# Mutating a nanobody against a mycobacterial carrier domain

A serine set between an aspartate and a leucine was the landmark of the binding site. In carrier domains, the serine of this motif typically bears the phosphopantetheine arm. The target was a carrier domain-containing protein from Mycobacteriales, possibly a single domain of it, and the binder was a 126-residue nanobody.

Target sequence: MGSTNDAVTNIVIDELELEETIDSVDVDADLIDEYEADSLGLIQVLARLNKEIGVKIPRDQAGGLTTIRKIWDRVNTDLVASAS

Starting nanobody: QVQLVESGGGLVQAGGSLRLSCAASGRINSGYAIGWFRQAQGKEREFVATIALRDGSTYYTNSVKGRFTISRDDATNTVYLQMNSLKPEDTAIYYCAASRVLFGIISYSALGYAYWGQGTQVTVSS

Co-folded model of the target and the binder:
């Protein structure tokens, strides 16, 4: 894989079935309002973040992860914390 | 896209009252909760109160129950925090925040809130 951010972005594109590429997706677009993500797709994103990257995000915090950039930031923060 | 602007902070004596306002704009809708967090100097942001826009349900941290009331203007996306019986311990920067309500779950964690205002200072003198 290229980078952690690329891995996260691919998971989001795949699970939400976005008609985008890693280079075309708007990482600042609201996933629900602009890309029409639903709760099931977002659950599947969280599940793959755990399985493939090892970051477990509680369901009650998903409402803070409305864009790919916010997911990047959370994943990178959690990975730093776990490496300490 | 959601923008939040707080107002109404200031200096007040203990026992006094203040009303904070949070004007929400942008792509806000009934799928959101809008709430308040506060951060005293040297401390983590802590949950104060939130209101779910779909049904008007309200949620409070225990230390403010009976003293603070969160409400909304049904005609606009403006949320208010009425703060009565203020104590010096209520001194903090108060932040308005918005969370997308997913899975029917209201978050009490700052990490569950996607959009934040700039903060407004509340200072309660003894």
């Amino acid at each position: 894989m290229g980078s952690t951010n690329d891995a996260v972005t691919n998971i989001v594109i795949d699970e939400l079935e976005l008609e985008e590429t890693i280079d075309s997706v708007d990482v600042d677009a609201d996933l629900i309002d602009e890309y029409e993500a639903d709760s099931l797709g977002l659950i599947q994103v969280l599940a793959r973040l755990n399985k493939e990257i090892g970051v477990k995000i509680p369901r009650d915090q998903a409402g803070g992860l409305t864009t790919i950039r916010k997911i990047w930031d959370r994943v990178n923060t959690d990975l730093v914390a776990s490496a300490s | 896209q959601v923008q939040l602007v707080e107002s109404g902070g200031g200096l007040v004596q203990a026992g006094g009252s203040l009303r904070l306002s949070c004007a929400a704009s942008g792509r806000i809708n009934s799928g959101y909760a809008i709430g308040w967090f506060r951060q005293a100097q040297g401390k983590e942001r802590e949950f104060v109160a939130t209101i779910a826009l779909r049904d008007g349900s309200t949620y409070y941290t225990n230390s403010v129950k009976g003293r603070f009331t969160i409400s909304r203007d049904d005609a606009t996306n403006t949320v208010y925090l009425q703060m009565n019986s203020l104590k010096p311990e209520d001194t903090a920067i108060y932040y308005c925040a918005a969370s997308r309500v997913l899975f029917g779950i209201i978050s009490y964690s700052a990490l569950g809130y996607a959009y934040w205002g700039q903060g407004t200072q509340v200072t309660v003198s003894s």

All structures and binding outcomes were computed, not measured. Numbering runs sequentially along each chain rather than by an antibody scheme.

In the starting model, the binder's CDR3 loop supplied most of the interface. Its Phe103 lay against that serine, target Ser39, while its Arg100 and Leu102 rested on target Ile32 and Leu42, respectively. Binder Tyr32 and Tyr115 hydrogen-bonded to target Asp30. Each variant was built from the current lead, the best design up to that point.

## Leu102Gln + Tyr113Leu

According to the model, Leu102Gln + Tyr113Leu probably impaired recognition of the target severely. Binder Leu102 had packed against target Leu42 and Ala62, whereas binder Tyr113 only grazed target Gly64. The variant could not be placed reliably, so its contacts were unknown. A polar amide may have suited the nonpolar patch poorly, but the two mutations were not separated.

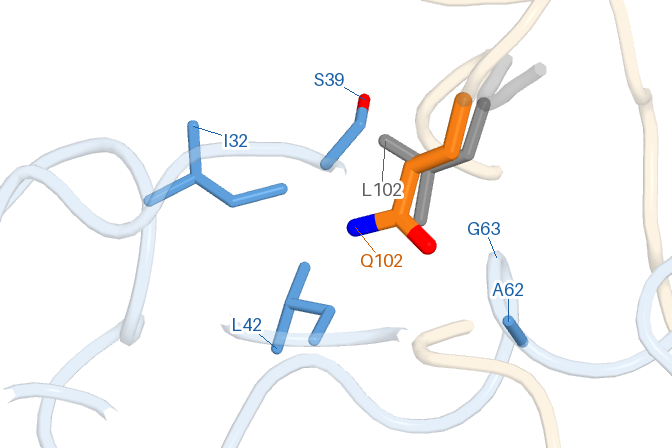
Leu102Gln laid onto the earlier pose near target Leu42 and Ala62, with the old side chain gray, the new one orange and target residues blue. Dashes in these pictures mark polar contacts in a single prediction; the discussion ignores those that don't recur across predictions.

## Asn29Ser + Gly112Ser

The Asn29Ser + Gly112Ser variant was predicted to bind far worse. Binder position 29 lost its faint touch on target Asp33. Binder Ser112 kept the glycine's backbone hydrogen bond with target Gly64 and added one to the backbone of target Asp60. These contacts did not explain the loss, although the loop may have needed glycine's conformational freedom.

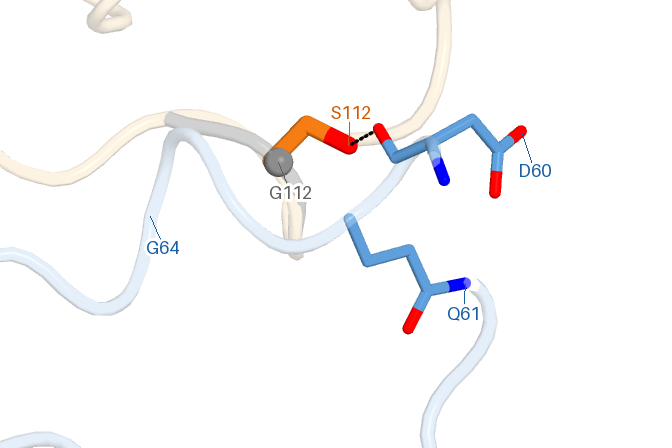
Gly112Ser beside target Asp60, Gln61 and Gly64.

## Arg100Phe + Phe103Leu

Arg100Phe + Phe103Leu likely favored complex formation, as modelled, and this variant became the current lead. Binder position 100 gave up a salt bridge with target Asp33, retained its contacts with target Ile32 and Gly63, and reached target Asp38 and Leu42. Binder Leu103 stayed against target Ser39 and Ile43, left Arg59, and hydrogen-bonded through its backbone to Ser39. Covering nonpolar surface with a ring may have been worth more than the charge pair.

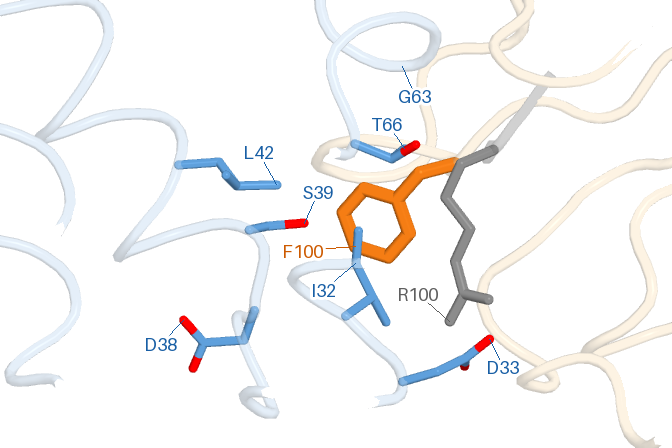
Arg100Phe among target Ile32, Asp33, Asp38, Leu42 and Gly63.

## Asn29Ser

The predicted effect of Asn29Ser on binding was positive, and the mutation was carried forward. In the current lead, this CDR1 asparagine had rested on target Ile32 and hydrogen-bonded to Asp33. Serine bonded to Asp33 through its backbone instead, and binder Ala114 recovered a backbone bond to target Lys70. The smaller residue perhaps let the loop settle. The result also cast suspicion on Gly112Ser in the earlier pair, though the background differed.

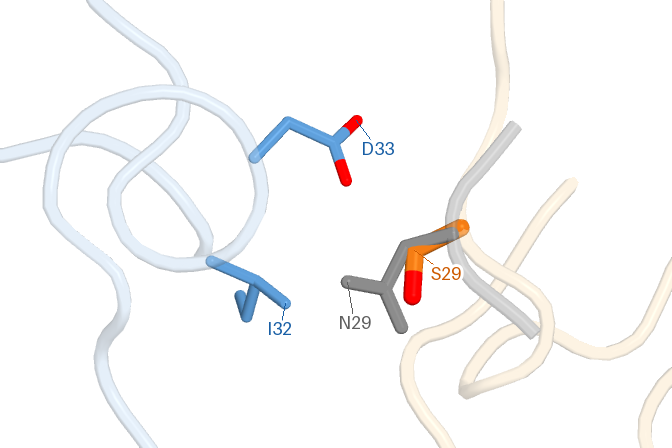
Asn29Ser next to target Ile32 and Asp33.

## Ser107Tyr

Relative to the current lead, Ser107Tyr was predicted to make a much poorer binder. Binder Ser107 had hydrogen-bonded to the backbone of target Asp60. Tyrosine bonded to the backbone of target Arg59 instead and lay across Asp60 and Gly63, while binder Leu102 lost its hold on Arg59. The ring may have been too bulky for a position so close to the target's main chain.

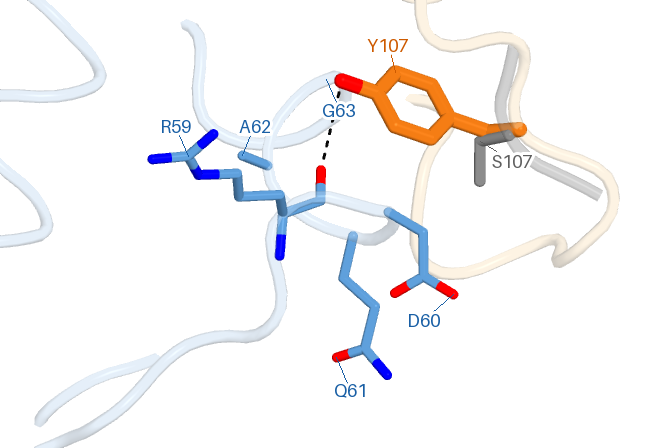
Ser107Tyr alongside target Arg59, Asp60 and Gly63.

## Tyr115Phe

With Tyr115Phe, the nanobody was expected to bind much more loosely. Removing the hydroxyl abolished hydrogen bonds to target Asp30 and Thr66 and left the ring only skimming the surface. In CDR1, binder Ser29 and Tyr32 also lost contacts. Since the residues differ by a single oxygen, the hydroxyl appeared to anchor this polar part of the site.

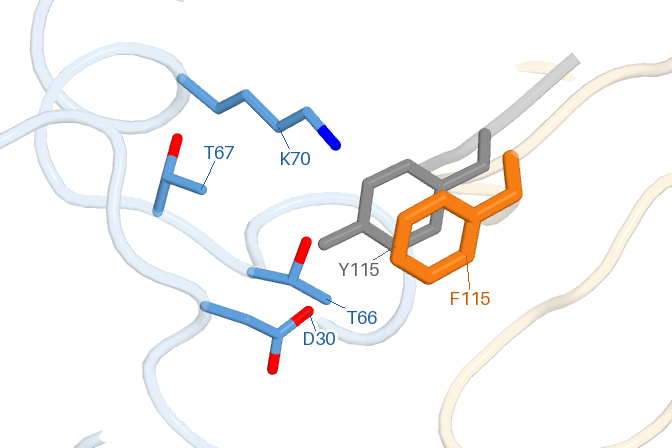
Tyr115Phe facing target Asp30, Thr66 and Lys70.

## Ile28Thr + Ser107Asp

The model indicated that Ile28Thr + Ser107Asp probably weakened recognition greatly. Binder position 28 merely brushed target Asp33 with either residue. Binder Asp107 exchanged the serine's bond to the backbone of target Asp60 for one to the backbone of Gly63, and pressed against Asp60. A larger, acidic side chain beside a target aspartate was a plausible cause, although Ile28Thr could also have contributed.

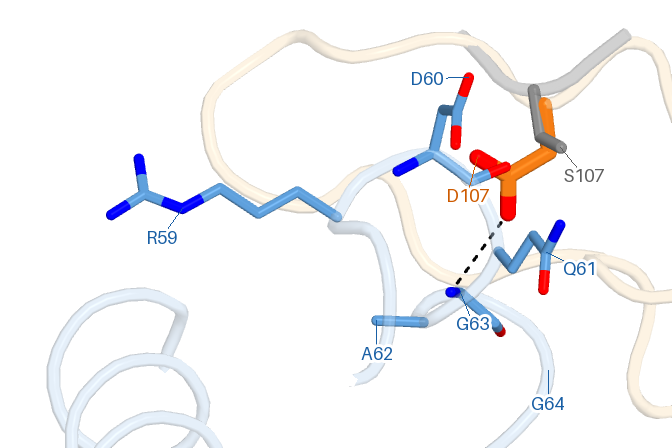
Ser107Asp near target Asp60, Gln61 and Gly63.

## Ile28Asp + Ile105Met

The prediction for Ile28Asp + Ile105Met was far worse binding. Binder Asp28 made no lasting contact, and binder position 105 shifted from target Asp60 to Arg59. Despite some gains elsewhere, binder Ser29 and Tyr32 lost their hydrogen bonds to target Asp33 and Asp30, respectively. The added negative charge may have pushed CDR1 from this acidic stretch, but the methionine's share was unknown.

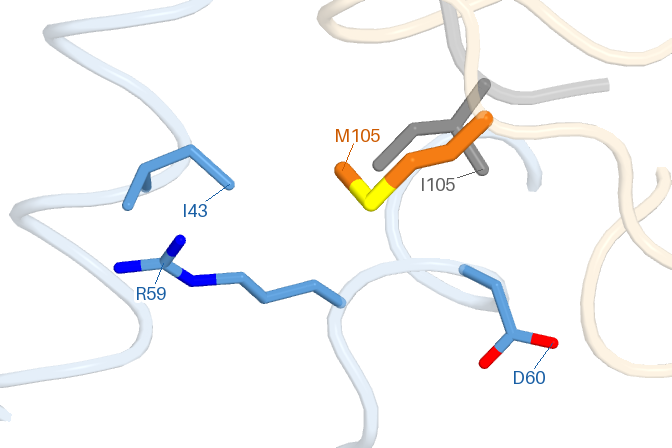
Ile105Met with target Ile43, Arg59 and Asp60.

## Ser99Thr + Leu103Gly

In the model, Ser99Thr + Leu103Gly likely disfavored complex formation. Binder Thr99 gained a hydrogen bond to the backbone of target Gly63, which serine had scarcely reached. Binder Gly103 kept its backbone bond to target Ser39 but had no side chain to lay against Ser39 and Ile43. Binder Ala114 also parted from target Lys70. The lost packing plausibly outweighed the new bond.

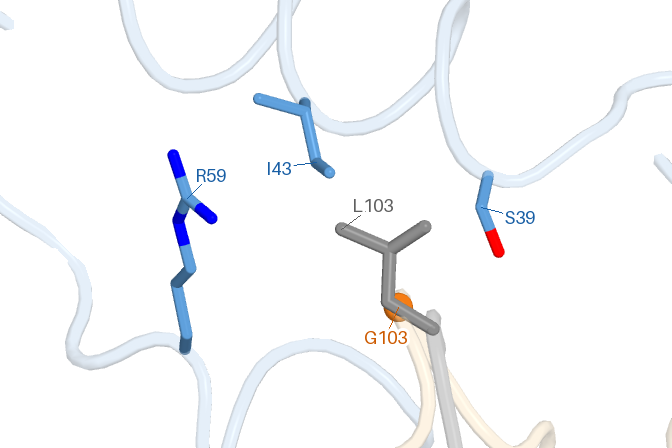
Leu103Gly opposite target Ser39, Ile43 and Arg59.

## Val101Thr

The computed effect of Val101Thr on binding was negative. Valine and threonine have nearly the same shape, and both made only marginal contact with target Ser39. Elsewhere, binder Ala114 lost its backbone bond to target Lys70. Contacts at the mutated position offered no explanation.

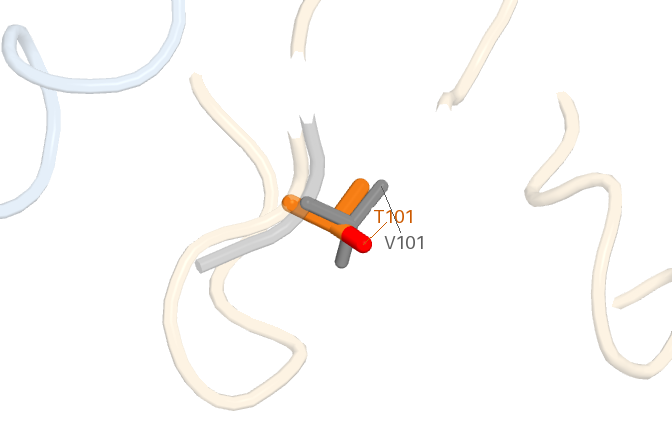
Val101Thr, with no target residue close enough to be drawn.

## Ser99Lys + Tyr115Gly

Compared with the current lead, Ser99Lys + Tyr115Gly gave a far poorer predicted binder. No trustworthy arrangement of the complex emerged. Glycine removed the binder side chain that had bonded to target Asp30 and Thr66, while lysine put a long, charged chain where serine had just brushed target Gly63. The result agreed with Tyr115Phe, though either mutation could have done harm.

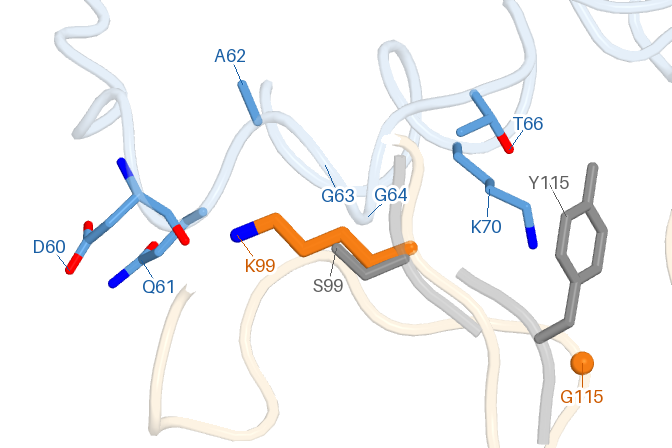
Tyr115Gly + Ser99Lys laid onto the earlier pose, near target Gly63, Thr66 and Lys70.

## Ser29Asn + Ala114Gly

A nanobody carrying Ser29Asn + Ala114Gly was predicted to bind more loosely. The restored asparagine lost the backbone bond to target Asp33 and found no stable replacement. Binder Gly114 still bonded to target Lys70, but lacked the methyl group that had nestled against target Gly64, Thr66 and Lys70. Binder Tyr32 lost contacts too. Because the pair undid an earlier gain, the cost of Ala114Gly alone remained uncertain.

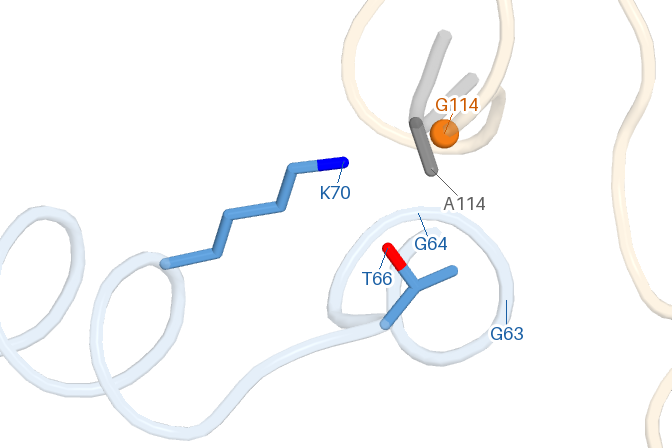
Ala114Gly beside target Gly64, Thr66 and Lys70.

## Leu111Gln

Per the model, Leu111Gln probably left recognition of the target intact. Glutamine lay against target Gln61 as leucine had, and added a hydrogen bond to it. Such a bond may yield little when both amides could otherwise bond with water. The current lead kept its leucine.

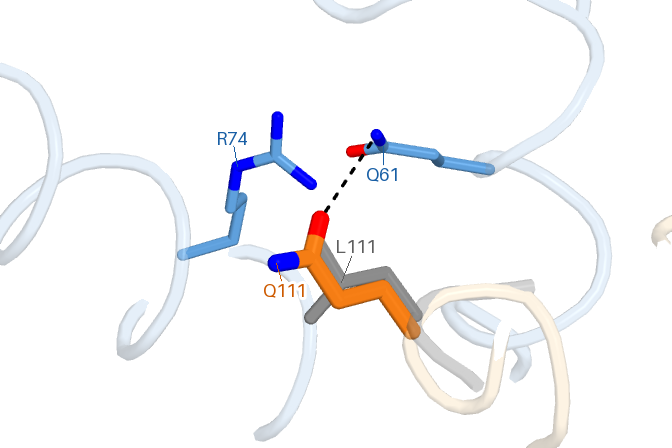
Leu111Gln with target Gln61 and Arg74.

## Leu102Phe + Ser109Asp

The Leu102Phe + Ser109Asp variant was predicted to bind better and became the current lead. Binder Phe102 kept the leucine's contacts with target Ser39, Leu42, Ile43 and Arg59, and extended to Leu46 and Ala62. Binder Asp109 turned a glancing contact with target Gln61 into a hydrogen bond, although its charge sat near that of target Asp60. Fuller coverage of the hydrophobic patch was a reasonable explanation, but neither mutation was tested alone.

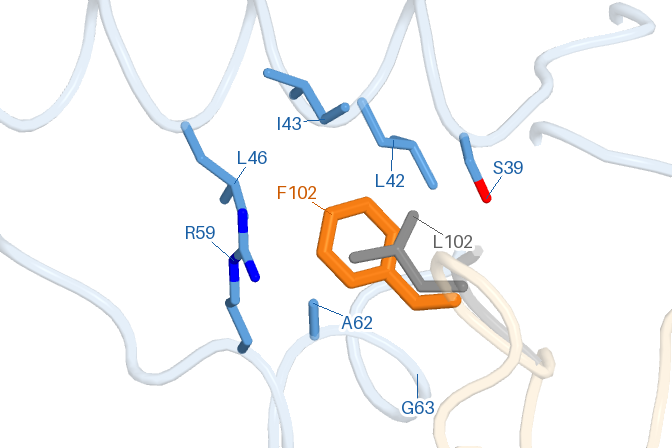
Leu102Phe among target Leu42, Ile43, Leu46, Arg59 and Ala62.

## Ser107Arg

As computed, Ser107Arg likely disfavored complex formation strongly. Arginine preserved the hydrogen bond to the backbone of target Asp60 and also leaned on that residue. However, binder Phe102 withdrew from target Leu46, and binder Leu103 and Ile105 from target Arg59. Neither the retained bond nor a complementary charge sufficed, suggesting that serine's small size mattered here.

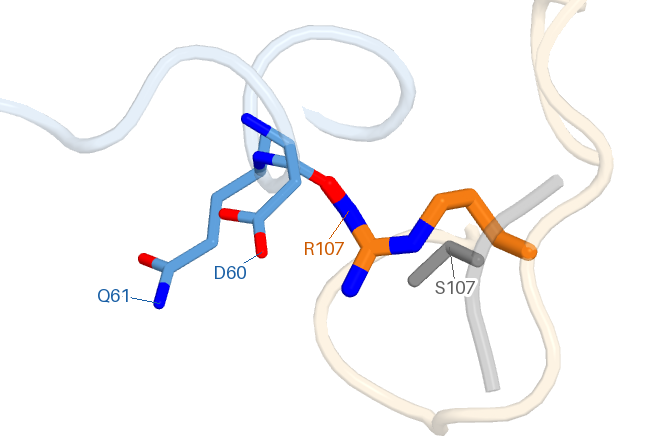
Ser107Arg next to target Asp60 and Gln61.

## Phe100Leu + Leu103Tyr

The modelled effect of Phe100Leu + Leu103Tyr on binding was strongly negative. Binder Leu100 held on to target Ile32 and Gly63 but fell short of Asp38 and Leu42. Binder Tyr103 still covered target Ser39 and Ile43, yet lost the backbone bond to Ser39 and the contact with target Arg59. The site seemed to prefer the ring at binder position 100 and the leucine at 103 over the reverse.

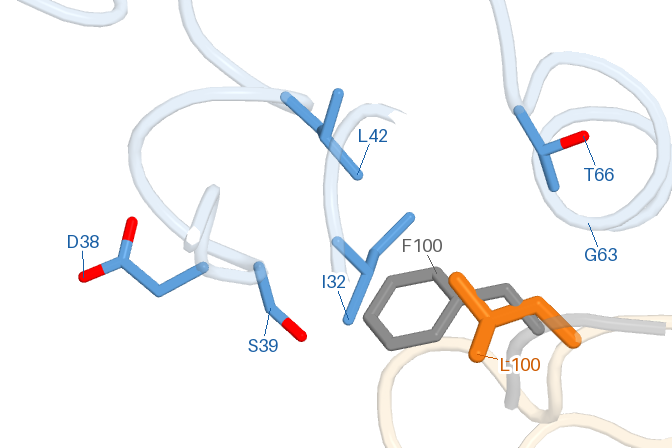
Phe100Leu near target Ile32, Asp38, Leu42 and Gly63.

## Phe102Glu + Tyr115His

Against the current lead, Phe102Glu + Tyr115His was expected to make a much poorer binder. Binder Glu102 abandoned the hydrophobic patch and only grazed target Asp38 and Ser39. Binder His115 did not reproduce the tyrosine's bonds to target Asp30 and Thr66. Both mutations could have hurt, since a carboxylate is costly to bury and histidine has a shorter reach than tyrosine.

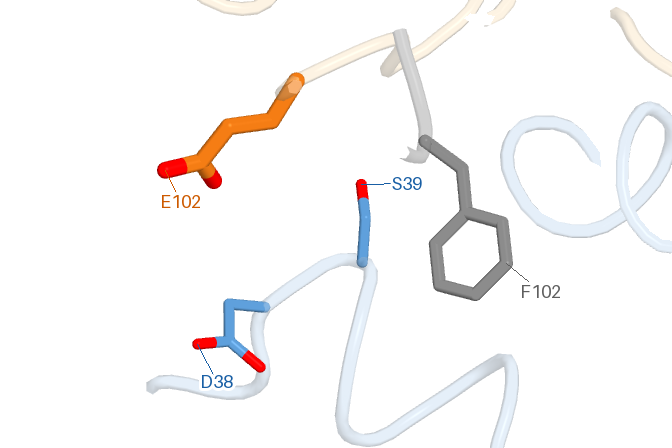
Phe102Glu near target Asp38 and Ser39, with the old binder laid onto the new pose.

## Phe100Arg

With Phe100Arg, predicted binding became much looser. Arginine retained the packing against target Ile32 and the backbone bond with target Gly63, but no longer packed against Asp38, Leu42 or Gly63. Its original salt bridge did not return, and binder Ser29 and Tyr32 lost contacts. This single reversion isolated the value of binder Phe100 in the current lead.

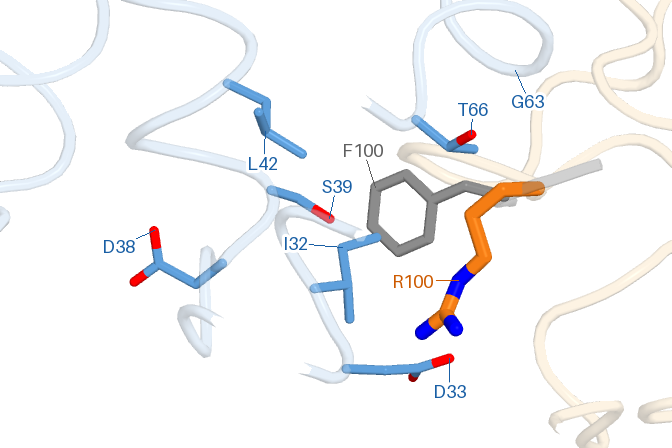
Phe100Arg among target Ile32, Asp33, Asp38, Leu42 and Gly63.

## Phe100Arg + Phe102Leu

By the model's account, Phe100Arg + Phe102Leu probably impaired recognition severely. Binder Arg100 did regain the salt bridge with target Asp33, but lost target Asp38 and Leu42. Binder Leu102 kept target Ser39, Leu42 and Ala62 while giving up Ile43, Leu46 and Arg59. The charge pair apparently could not replace the packing of the rings.

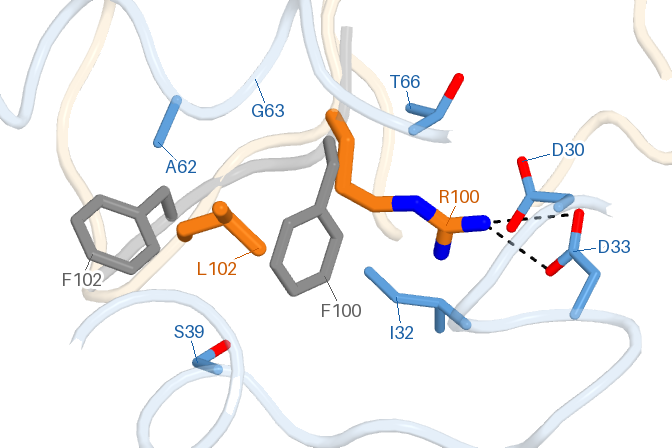
Phe102Leu + Phe100Arg with target Ile32, Asp33, Ser39 and Ala62.

## The resulting design

The best design overall carried Asn29Ser + Arg100Phe + Leu102Phe + Phe103Leu + Ser109Asp. It was predicted to bind far better than the starting nanobody, and its interface was modelled with confidence.

Final nanobody: QVQLVESGGGLVQAGGSLRLSCAASGRISSGYAIGWFRQAQGKEREFVATIALRDGSTYYTNSVKGRFTISRDDATNTVYLQMNSLKPEDTAIYYCAASFVFLGIISYDALGYAYWGQGTQVTVSS

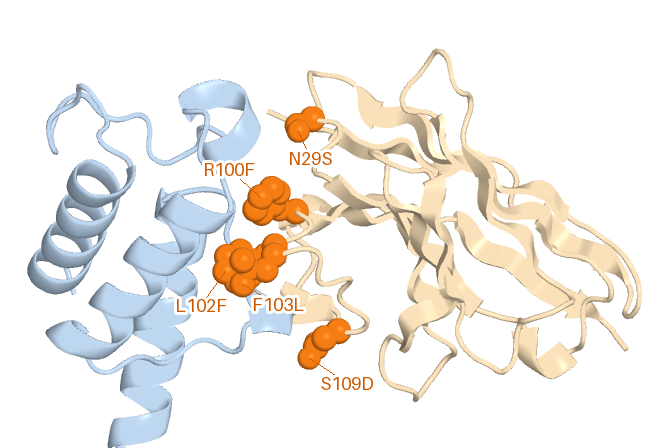
The whole final complex, with the target pale blue, the binder pale orange and side chains that differ from the start as orange spheres.

## What the target wanted from a binder

The predictions favored a hydrophobic CDR3 surface around target Ser39. Binder Phe100 spanned target Ile32 and Leu42, binder Phe102 covered target Leu42, Ile43, Leu46 and Ala62, and binder Leu103 lay over target Ser39 and Ile43. Of these, only Phe100 was supported by a single mutation.

Around that core, they favored well-placed polar groups on the binder: the Tyr115 hydroxyl for target Asp30 and Thr66, a small Ser107 for the backbone of target Asp60, and Ser29 beside target Asp33. Binder Val101 was best left alone, as were Gly112 and Ala114 on the weaker evidence of paired mutations. Binder position 111 accepted either leucine or glutamine.

The predictions argued against enlarging binder Ser107, removing the Tyr115 hydroxyl or returning arginine to position 100. Less directly, they disfavored polar or charged residues at 102 and glycine or tyrosine at 103. An added hydrogen bond or salt bridge was no guarantee of better predicted binding, especially when existing packing was lost.